A phenylalanine on a β-strand offers its aromatic ring to the binder at this site, which also includes a glutamate and a pair of neighbouring histidines. The target is a bacterial translation elongation factor EFTu-like domain-containing protein, and the binder is an antibody Fv.

Target: MVVLGRAEVRATFKIPKHGFIAGCYVVEGEIRRNAKARVLRQTEVKFEGEFASLKHHTEDVREIRQGFECGIGLKGFNDIKVGDQIECFTTELVPVA

Starting design: VH: QVQLQESGGGLVQPRGSLKLSCAASGFTLSNFYMNWVRQAPGKGLEWVARISDSIFGSATYYADSVRDRFTISRDDSQSMLYLQMNNLKTEDTGIYYCVRESMMQGLLYWGQGTTLTVSS VL: DIQLTQSPSSLAVSAGEKVTMNCKSSQNLLGYYFGLNALAWYRQKPGQSPKLLIYWASKRFSGVPDRFTGSGSGTDFTLTISSVQAEDLAVYYCKQFLKLDTFGGGTKLEIK

Computed backbone of the complex, before any changes:
Amino acid sequence: MVVLGRAEVRATFKIPKHGFIAGCYVVEGEIRRNAKARVLRQTEVKFEGEFASLKHHTEDVREIRQGFECGIGLKGFNDIKVGDQIECFTTELVPVA
Amino acid sequence: QVQLQESGGGLVQPRGSLKLSCAASGFTLSNFYMNWVRQAPGKGLEWVARISDSIFGSATYYADSVRDRFTISRDDSQSMLYLQMNNLKTEDTGIYYCVRESMMQGLLYWGQGTTLTVSS
Amino acid sequence: DIQLTQSPSSLAVSAGEKVTMNCKSSQNLLGYYFGLNALAWYRQKPGQSPKLLIYWASKRFSGVPDRFTGSGSGTDFTLTISSVQAEDLAVYYCKQFLKLDTFGGGTKLEIK
């Protein structure tokens, strides 16, 4: 398991076409659309699975780096809350580029 | 800590020019949409201009009332946002706020403003 | 351009009273992409910069007291203060963000 980045949830809302979306700020590394996601609440893992969406403003993006805002959707998880941390990771070795 | 400090306001005659500055700290300026919003004395708020972030090529947008007279720009190495104002009119008088946009929450972080007076 | 009309332009109430102010948009603010109403409310206290109260018509910004409630959809929006406090003396603005940004003319709230 390799951690790629972490985003802090700063807003949440229900979007009729997309379910619950977390408005996030990337605090470390990067978020990649096709990696795995883990939701951490105070040290407890609340979800581990896949991203349903990754957006910057209205545009879908494949990745987003530290210091940017993004909108994150998670497959099958709607209990996302402000203050949660979304950790982006992979279970395979990732070349350092 | 996000901080925005406007400067460069003053008294200018009609058809004159003035450049406003906004010093930004606590964040990378080019990662966020930045805006200018103004407020005439005793009047409401008016959005003036926006510059997008580096992902969207720093595209610029203007209110119709200032199009072709005002230019928003930024210097990322100095973390400075600018508003060049040309052909000023008395209606341009007011307090000018530098505002960092939050993607999901809109015009969220406001400076304290700098005052422009256009008077003959 | 999308125009926002706020009413009343001003009002004065006693502390503890309920206040309702309205914002009417010339166009439907239900955003195509998110399916949410692209409307926000700001409070500007005397001598201060505006502060965000409500975004997406009904979401309260962090730290905003629960006496502030945003409601409405489409073209008609309301900000309600359930029990006005002395510190609520301010001008309140609605703002659309569907097409660039447009503010309403404001509602001035005074406390008797």

All structures and effects on binding are computer predictions, not measurements. H: and L: mark the antibody's heavy and light chains, each numbered sequentially. Residues without a prefix, such as histidine H56, belong to the target.

## Step 1: Heavy-chain loops

Q: H:F56 rests against H56, H57 and E59, and H:M104 against F13 and G23. What do H:F56→R and H:M104→W do?

A: The design ranks better and becomes the current lead. The arginine forms a salt bridge with E59 and hydrogen-bonds to the H56 backbone, while the tryptophan covers A11, F13, G23, C70 and G71. Charge pairing may help, as may a broad ring filling the space above small residues.

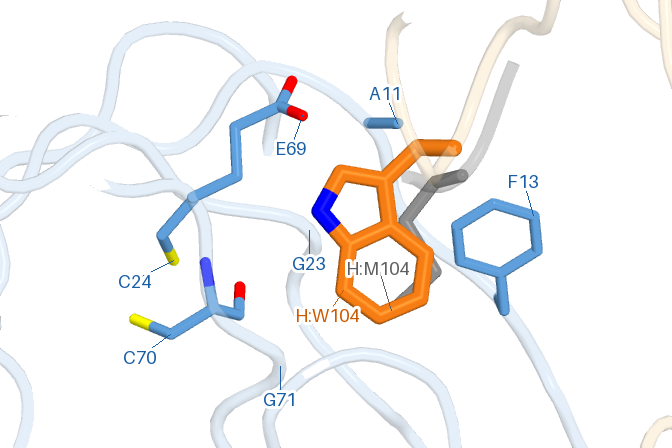
H:M104→W near F13, G23 and C70, with the old side chain gray, the new one orange and target residues blue. Here and below, any dashes link polar atoms that lie close in one sampled model; the discussion ignores those that don't recur across predictions.

## Step 2: CDR-H3 and CDR-L1

Q: H:M103 touches H56, H57 and E69, L:Y32 hydrogen-bonds to K17, and L:G35 has no lasting contact. How do H:M103→Y, L:Y32→K and L:G35→N fare?

A: Predicted binding is stronger, making this the current lead. The tyrosine lies against H57 and keeps a backbone hydrogen bond to E69, and the asparagine reaches P16. These contacts may outweigh the lost K17 bond and E59 salt bridge.

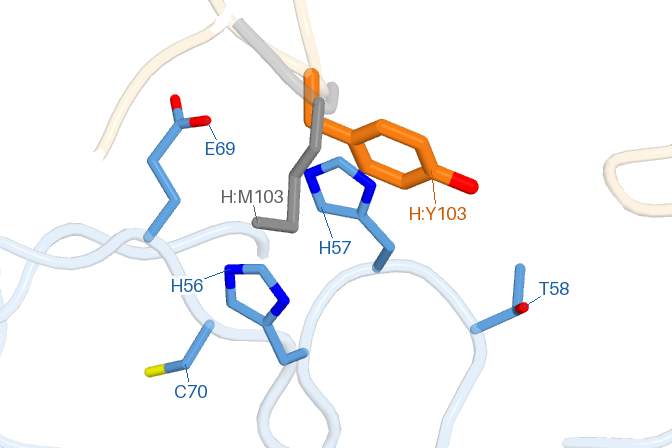
H:M103→Y beside H56, H57 and E69.

## Step 3: Around the glutamate

Q: H:D53 grazes H56 and H57, H:S102 and H:Y103 hydrogen-bond to E69, and L:Y33 contacts I15, H18 and T58. What follows from H:D53→H, H:S102→H, H:Y103→Q and L:Y33→D?

A: The variant ranks far worse and is discarded. It has no reliable modelled position, so crowding at E69 and lost aromatic packing are only possible explanations.

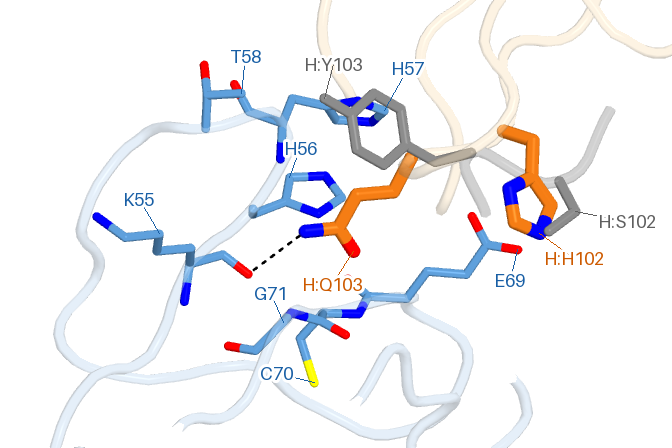
H:Y103→Q and H:S102→H near H57 and E69.

## Step 4: Aromatics in the first CDRs

Q: H:Y33 leans on H57, and L:F34 on F13 and I15. What about H:Y33→D and L:F34→Y?

A: The pair is predicted to be harmless but brings no gain, so the current lead stays. The aspartate only brushes H57, suggesting that this ring is dispensable. The new tyrosine preserves the phenylalanine's contacts.

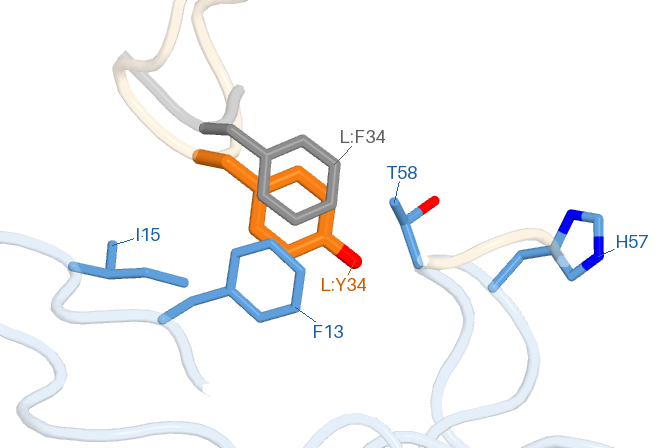
L:F34→Y beside F13 and I15.

## Step 5: Phenylalanines and a lysine

Q: H:F32 touches Y25 and E69, L:F34 touches F13 and I15, and L:K59 lies along F13 while hydrogen-bonding to the T12 backbone. How do H:F32→L, L:F34→Y and L:K59→N compare?

A: Predicted binding is weaker, and the mutations are dropped. The leucine keeps both partners, but the tyrosine loses F13 and the asparagine hardly reaches T12. Asparagine is plausibly too short to stand in for lysine.

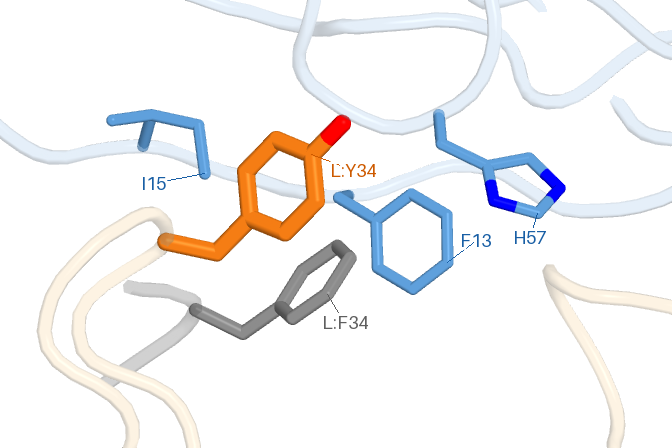
L:F34→Y with F13, I15 and H57.

## Step 6: Starting residues revisited

Q: H:R56 hydrogen-bonds to H56, H:Y103 rests on H57, and L:N35 meets P16. What happens with H:R56→F, H:Y103→M and L:N35→G?

A: This ranks worse and is set aside. Phenylalanine and methionine recover their original contacts, while glycine nearly loses P16. Since H:W104 remains, at least one of the replaced residues appears to contribute too, though the contacts do not show which.

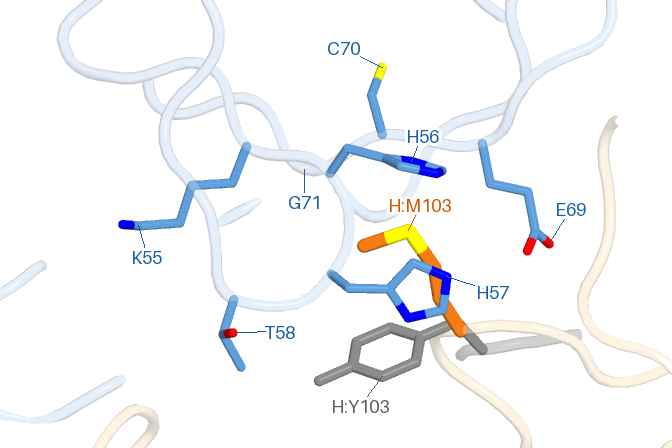
H:Y103→M near H56, H57, E69 and C70.

## Step 7: Across both chains

Q: H:I55 contacts H56 and F68, H:W104 covers the patch around G23 and bonds to the C24 backbone, and L:Y33 meets I15, H18 and T58. What do H:I55→Q, H:W104→M and L:Y33→W bring?

A: They are predicted to be very harmful and are not kept. No dependable complex emerges. Lost hydrophobic packing or an oversized light-chain ring could be responsible.

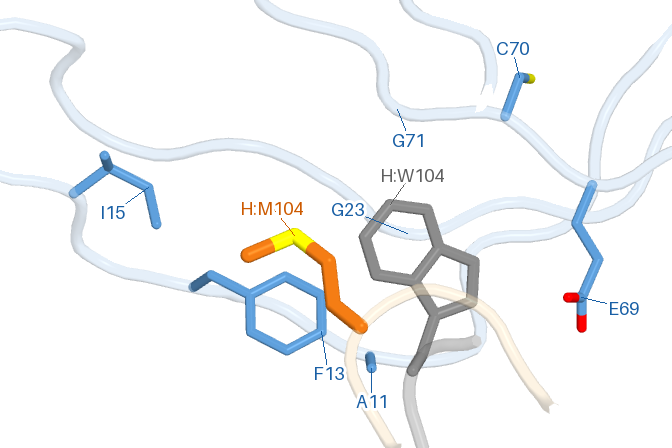
H:W104→M near A11, F13 and G23.

## Step 8: A pair of phenylalanines

Q: With H:F32 on Y25 and E69, and L:F34 on F13 and I15, what do H:F32→L and L:F34→Y do by themselves?

A: Predicted binding is about the same, and the current lead stands. The leucine touches E69, and the tyrosine F13, I15 and T58. Step 5 differs only by L:K59→N, which points to the lysine's removal as the cost there.

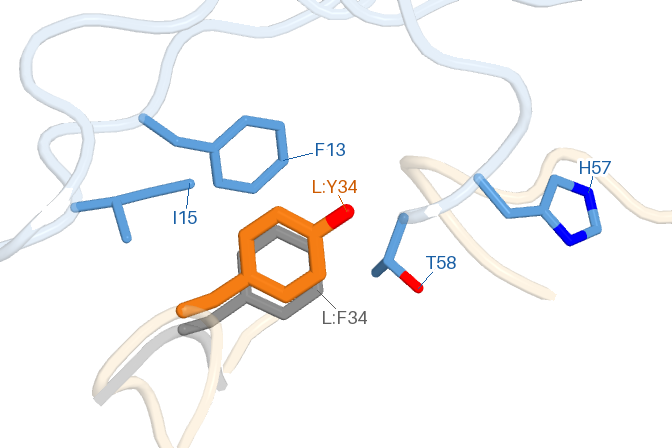
L:F34→Y alongside F13, I15 and T58.

## Step 9: Facing the histidines

Q: H:D53 skims H56 and H57, H:R56 engages both, H:Y103 rests on H57, and L:Y33 touches I15, H18 and T58. How do H:D53→N, H:R56→N, H:Y103→L and L:Y33→D rank?

A: Far worse, so the current lead is retained. The binder cannot be placed with confidence. Smaller side chains may leave the histidines and their neighbours poorly covered.

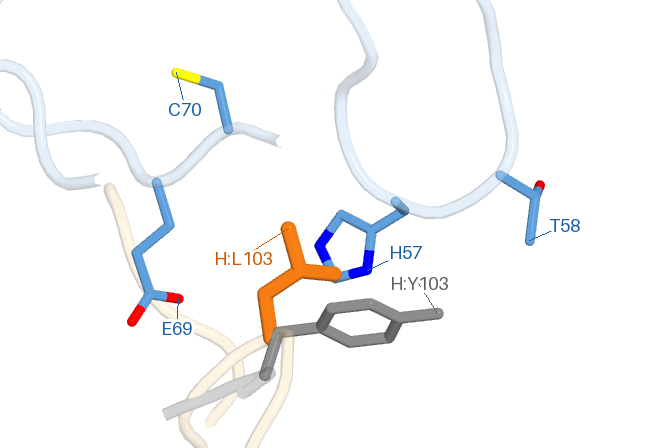
H:Y103→L beside H57 and E69.

## Step 10: Glycines and a framework position

Q: H:D53 lies near the histidine pair, H:I55 on H56 and F68, H:Y103 on H57, and framework residue L:Y55 on A11. What comes of H:D53→E, H:I55→G, H:Y103→G and L:Y55→W?

A: Predicted binding is much weaker, and the set is rejected. The modelled arrangement is uncertain, but glycines remove packing surface and may loosen both heavy-chain loops.

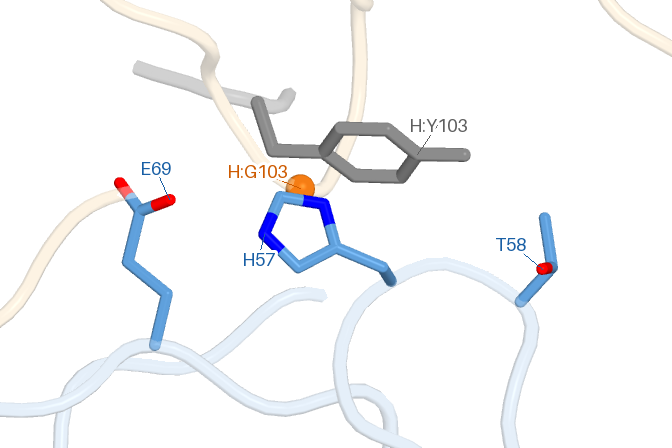
H:Y103→G near H57, T58 and E69.

## Step 11: Nonpolar replacements

Q: H:Y33 touches H57, H:D53 grazes the histidine pair, H:S102 bonds to E69, and L:Y33 contacts I15, H18 and T58. What about H:Y33→L, H:D53→F, H:S102→L and L:Y33→F?

A: The design ranks far worse and goes no further. There is no trustworthy structure to interpret, although every mutation removes a polar group, perhaps leaving target residues such as E69 short of partners.

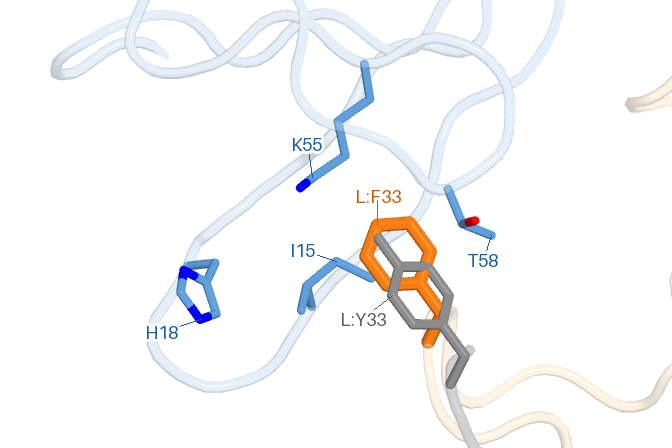
L:Y33→F among I15, H18 and T58.

## Step 12: The F68 side

Q: H:N31 bonds to the G67 backbone and, like H:I55, touches F68, while H:Y33 and H:D53 border H57. What do H:N31→E, H:Y33→P, H:D53→E and H:I55→V do?

A: Together they are predicted to be strongly harmful, and none is adopted. The binding geometry is unresolved. Proline might distort CDR-H1, or added negative charge might sit badly near E69.

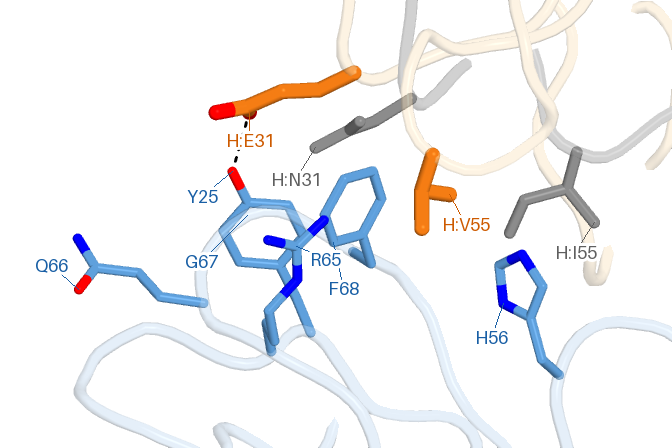
H:N31→E and H:I55→V near H56, G67 and F68.

## Step 13: Aromatics and a serine

Q: H:F32 meets Y25 and E69, H:Y33 meets H57, L:F34 meets F13 and I15, and H:S54 has no stable partner. What follows from H:F32→L, H:Y33→D, H:S54→I and L:F34→Y?

A: The combination ranks better and becomes the current lead. The isoleucine settles against F68, and H:D53 regains a hydrogen bond to H56. H:L32 and L:Y34 keep their predecessors' contacts, while H:D33 mostly releases H57. Those three mutations made little difference in steps 4 and 8, so hydrophobic packing on F68 is the likeliest gain, though H:S54→I is not tested alone.

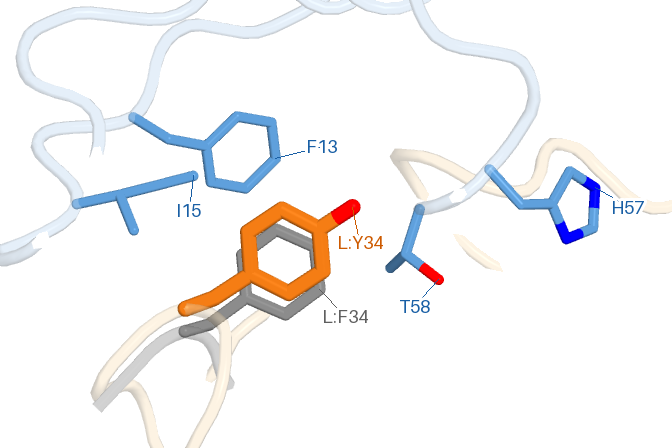
L:F34→Y next to F13 and I15.

## Step 14: Moving an arginine

Q: H:R100 sits near the like-charged R10, H:S102 bonds to E69, and L:W56 touches F13. How do H:R100→Y, H:S102→R and L:W56→F fare?

A: Predicted binding is far weaker, so the current lead holds. H:Y100 finds no steady partner, and L:F56 still meets F13. H:R102 touches E69 without the serine's hydrogen bond and again puts positive charge near R10, probably sacrificing a bond without relieving repulsion.

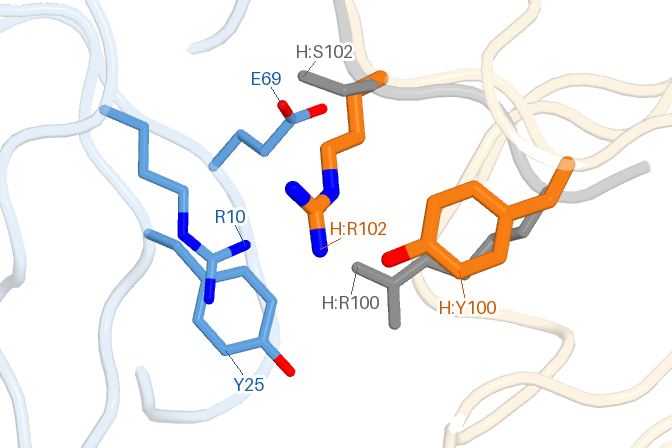
H:S102→R and H:R100→Y with R10, Y25 and E69.

## Step 15: A carboxylate and a hydroxyl

Q: H:D53 hydrogen-bonds to H56, while H:Y103 rests on H57 and bonds to E69 through its backbone. What happens with H:D53→L and H:Y103→F?

A: The pair ranks far worse and is dropped. Phenylalanine keeps the tyrosine's contacts, but leucine gives up the H56 bond and touches F68, which H:I54 loses. This suggests that the aspartate mutation costs more, although the missing hydroxyl may also matter.

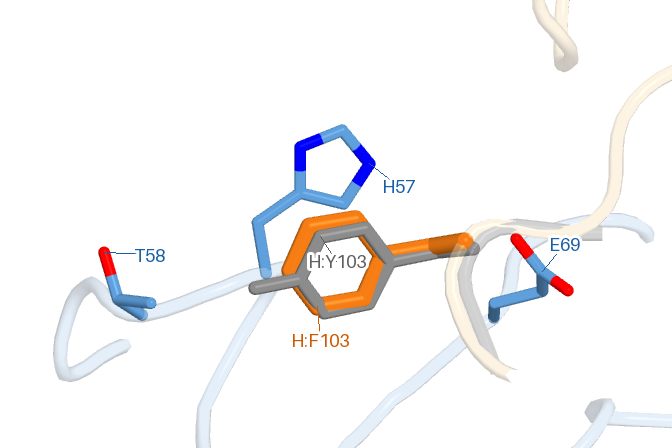
H:Y103→F beside H57, T58 and E69.

## Step 16: Rings beside F13

Q: H:W104 spans F13, G23 and E69 to G71 and bonds to the C24 backbone, while L:Y34 covers F13 and I15. What do H:W104→M and L:Y34→N do?

A: They are predicted to be very harmful and are not carried forward. The binder shifts, with methionine touching only F13 and I15, and asparagine scarcely reaching I15 and P16. The two rings probably help seat the antibody on this surface.

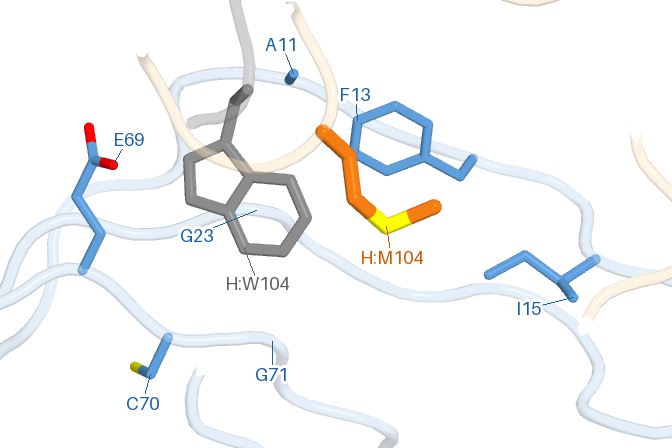
H:W104→M with F13, I15, G23 and C70.

## What the target favors

The best design is that of step 13, which ranks far better than the start. It carries H:F32→L, H:Y33→D, H:S54→I, H:F56→R, H:M103→Y, H:M104→W, L:Y32→K, L:F34→Y and L:G35→N.

Final design: VH: QVQLQESGGGLVQPRGSLKLSCAASGFTLSNLDMNWVRQAPGKGLEWVARISDIIRGSATYYADSVRDRFTISRDDSQSMLYLQMNNLKTEDTGIYYCVRESYWQGLLYWGQGTTLTVSS VL: DIQLTQSPSSLAVSAGEKVTMNCKSSQNLLGKYYNLNALAWYRQKPGQSPKLLIYWASKRFSGVPDRFTGSGSGTDFTLTISSVQAEDLAVYYCKQFLKLDTFGGGTKLEIK

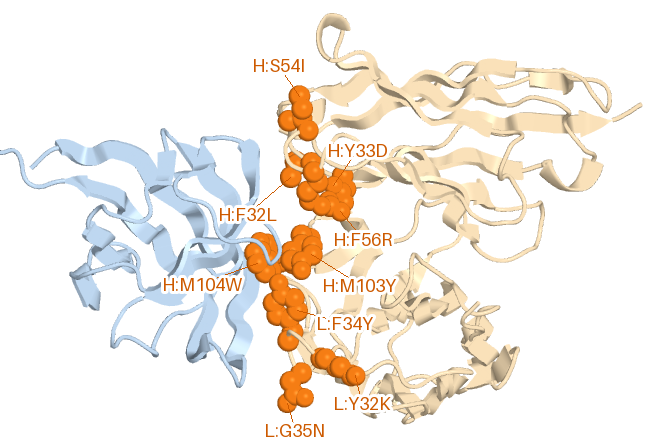
The whole final complex, with the target pale blue, the binder pale orange and side chains that differ from the start shown as orange spheres.

The predictions favor aromatic and hydrophobic cover around F13. H:W104 lies over the adjoining glycines, with L:Y34, L:L36 and L:W56 around the target's ring and the long L:K59 reaching the T12 backbone. Nearby, L:Y33 covers I15, H18 and T58. A second hydrophobic spot, F68, appears to suit the branched H:I54 and H:I55.

At the histidine pair and E69, the predictions favor polar partners: H:D53 bonding to H56, H:R56 alongside both histidines, the H:Y103 ring on H57, and a small hydrogen-bond donor, H:S102, at E69. There is more freedom at H:32 and H:33, which can do without rings, and at L:34, which accepts phenylalanine or tyrosine.

The predictions argue against shortening L:K59, shrinking H:W104, putting bulk at H:102, or replacing H:D53, H:I55, H:Y103 or L:Y33. Only the lysine's effect is isolated by a matched comparison; the other cautions rest on mutations made in groups.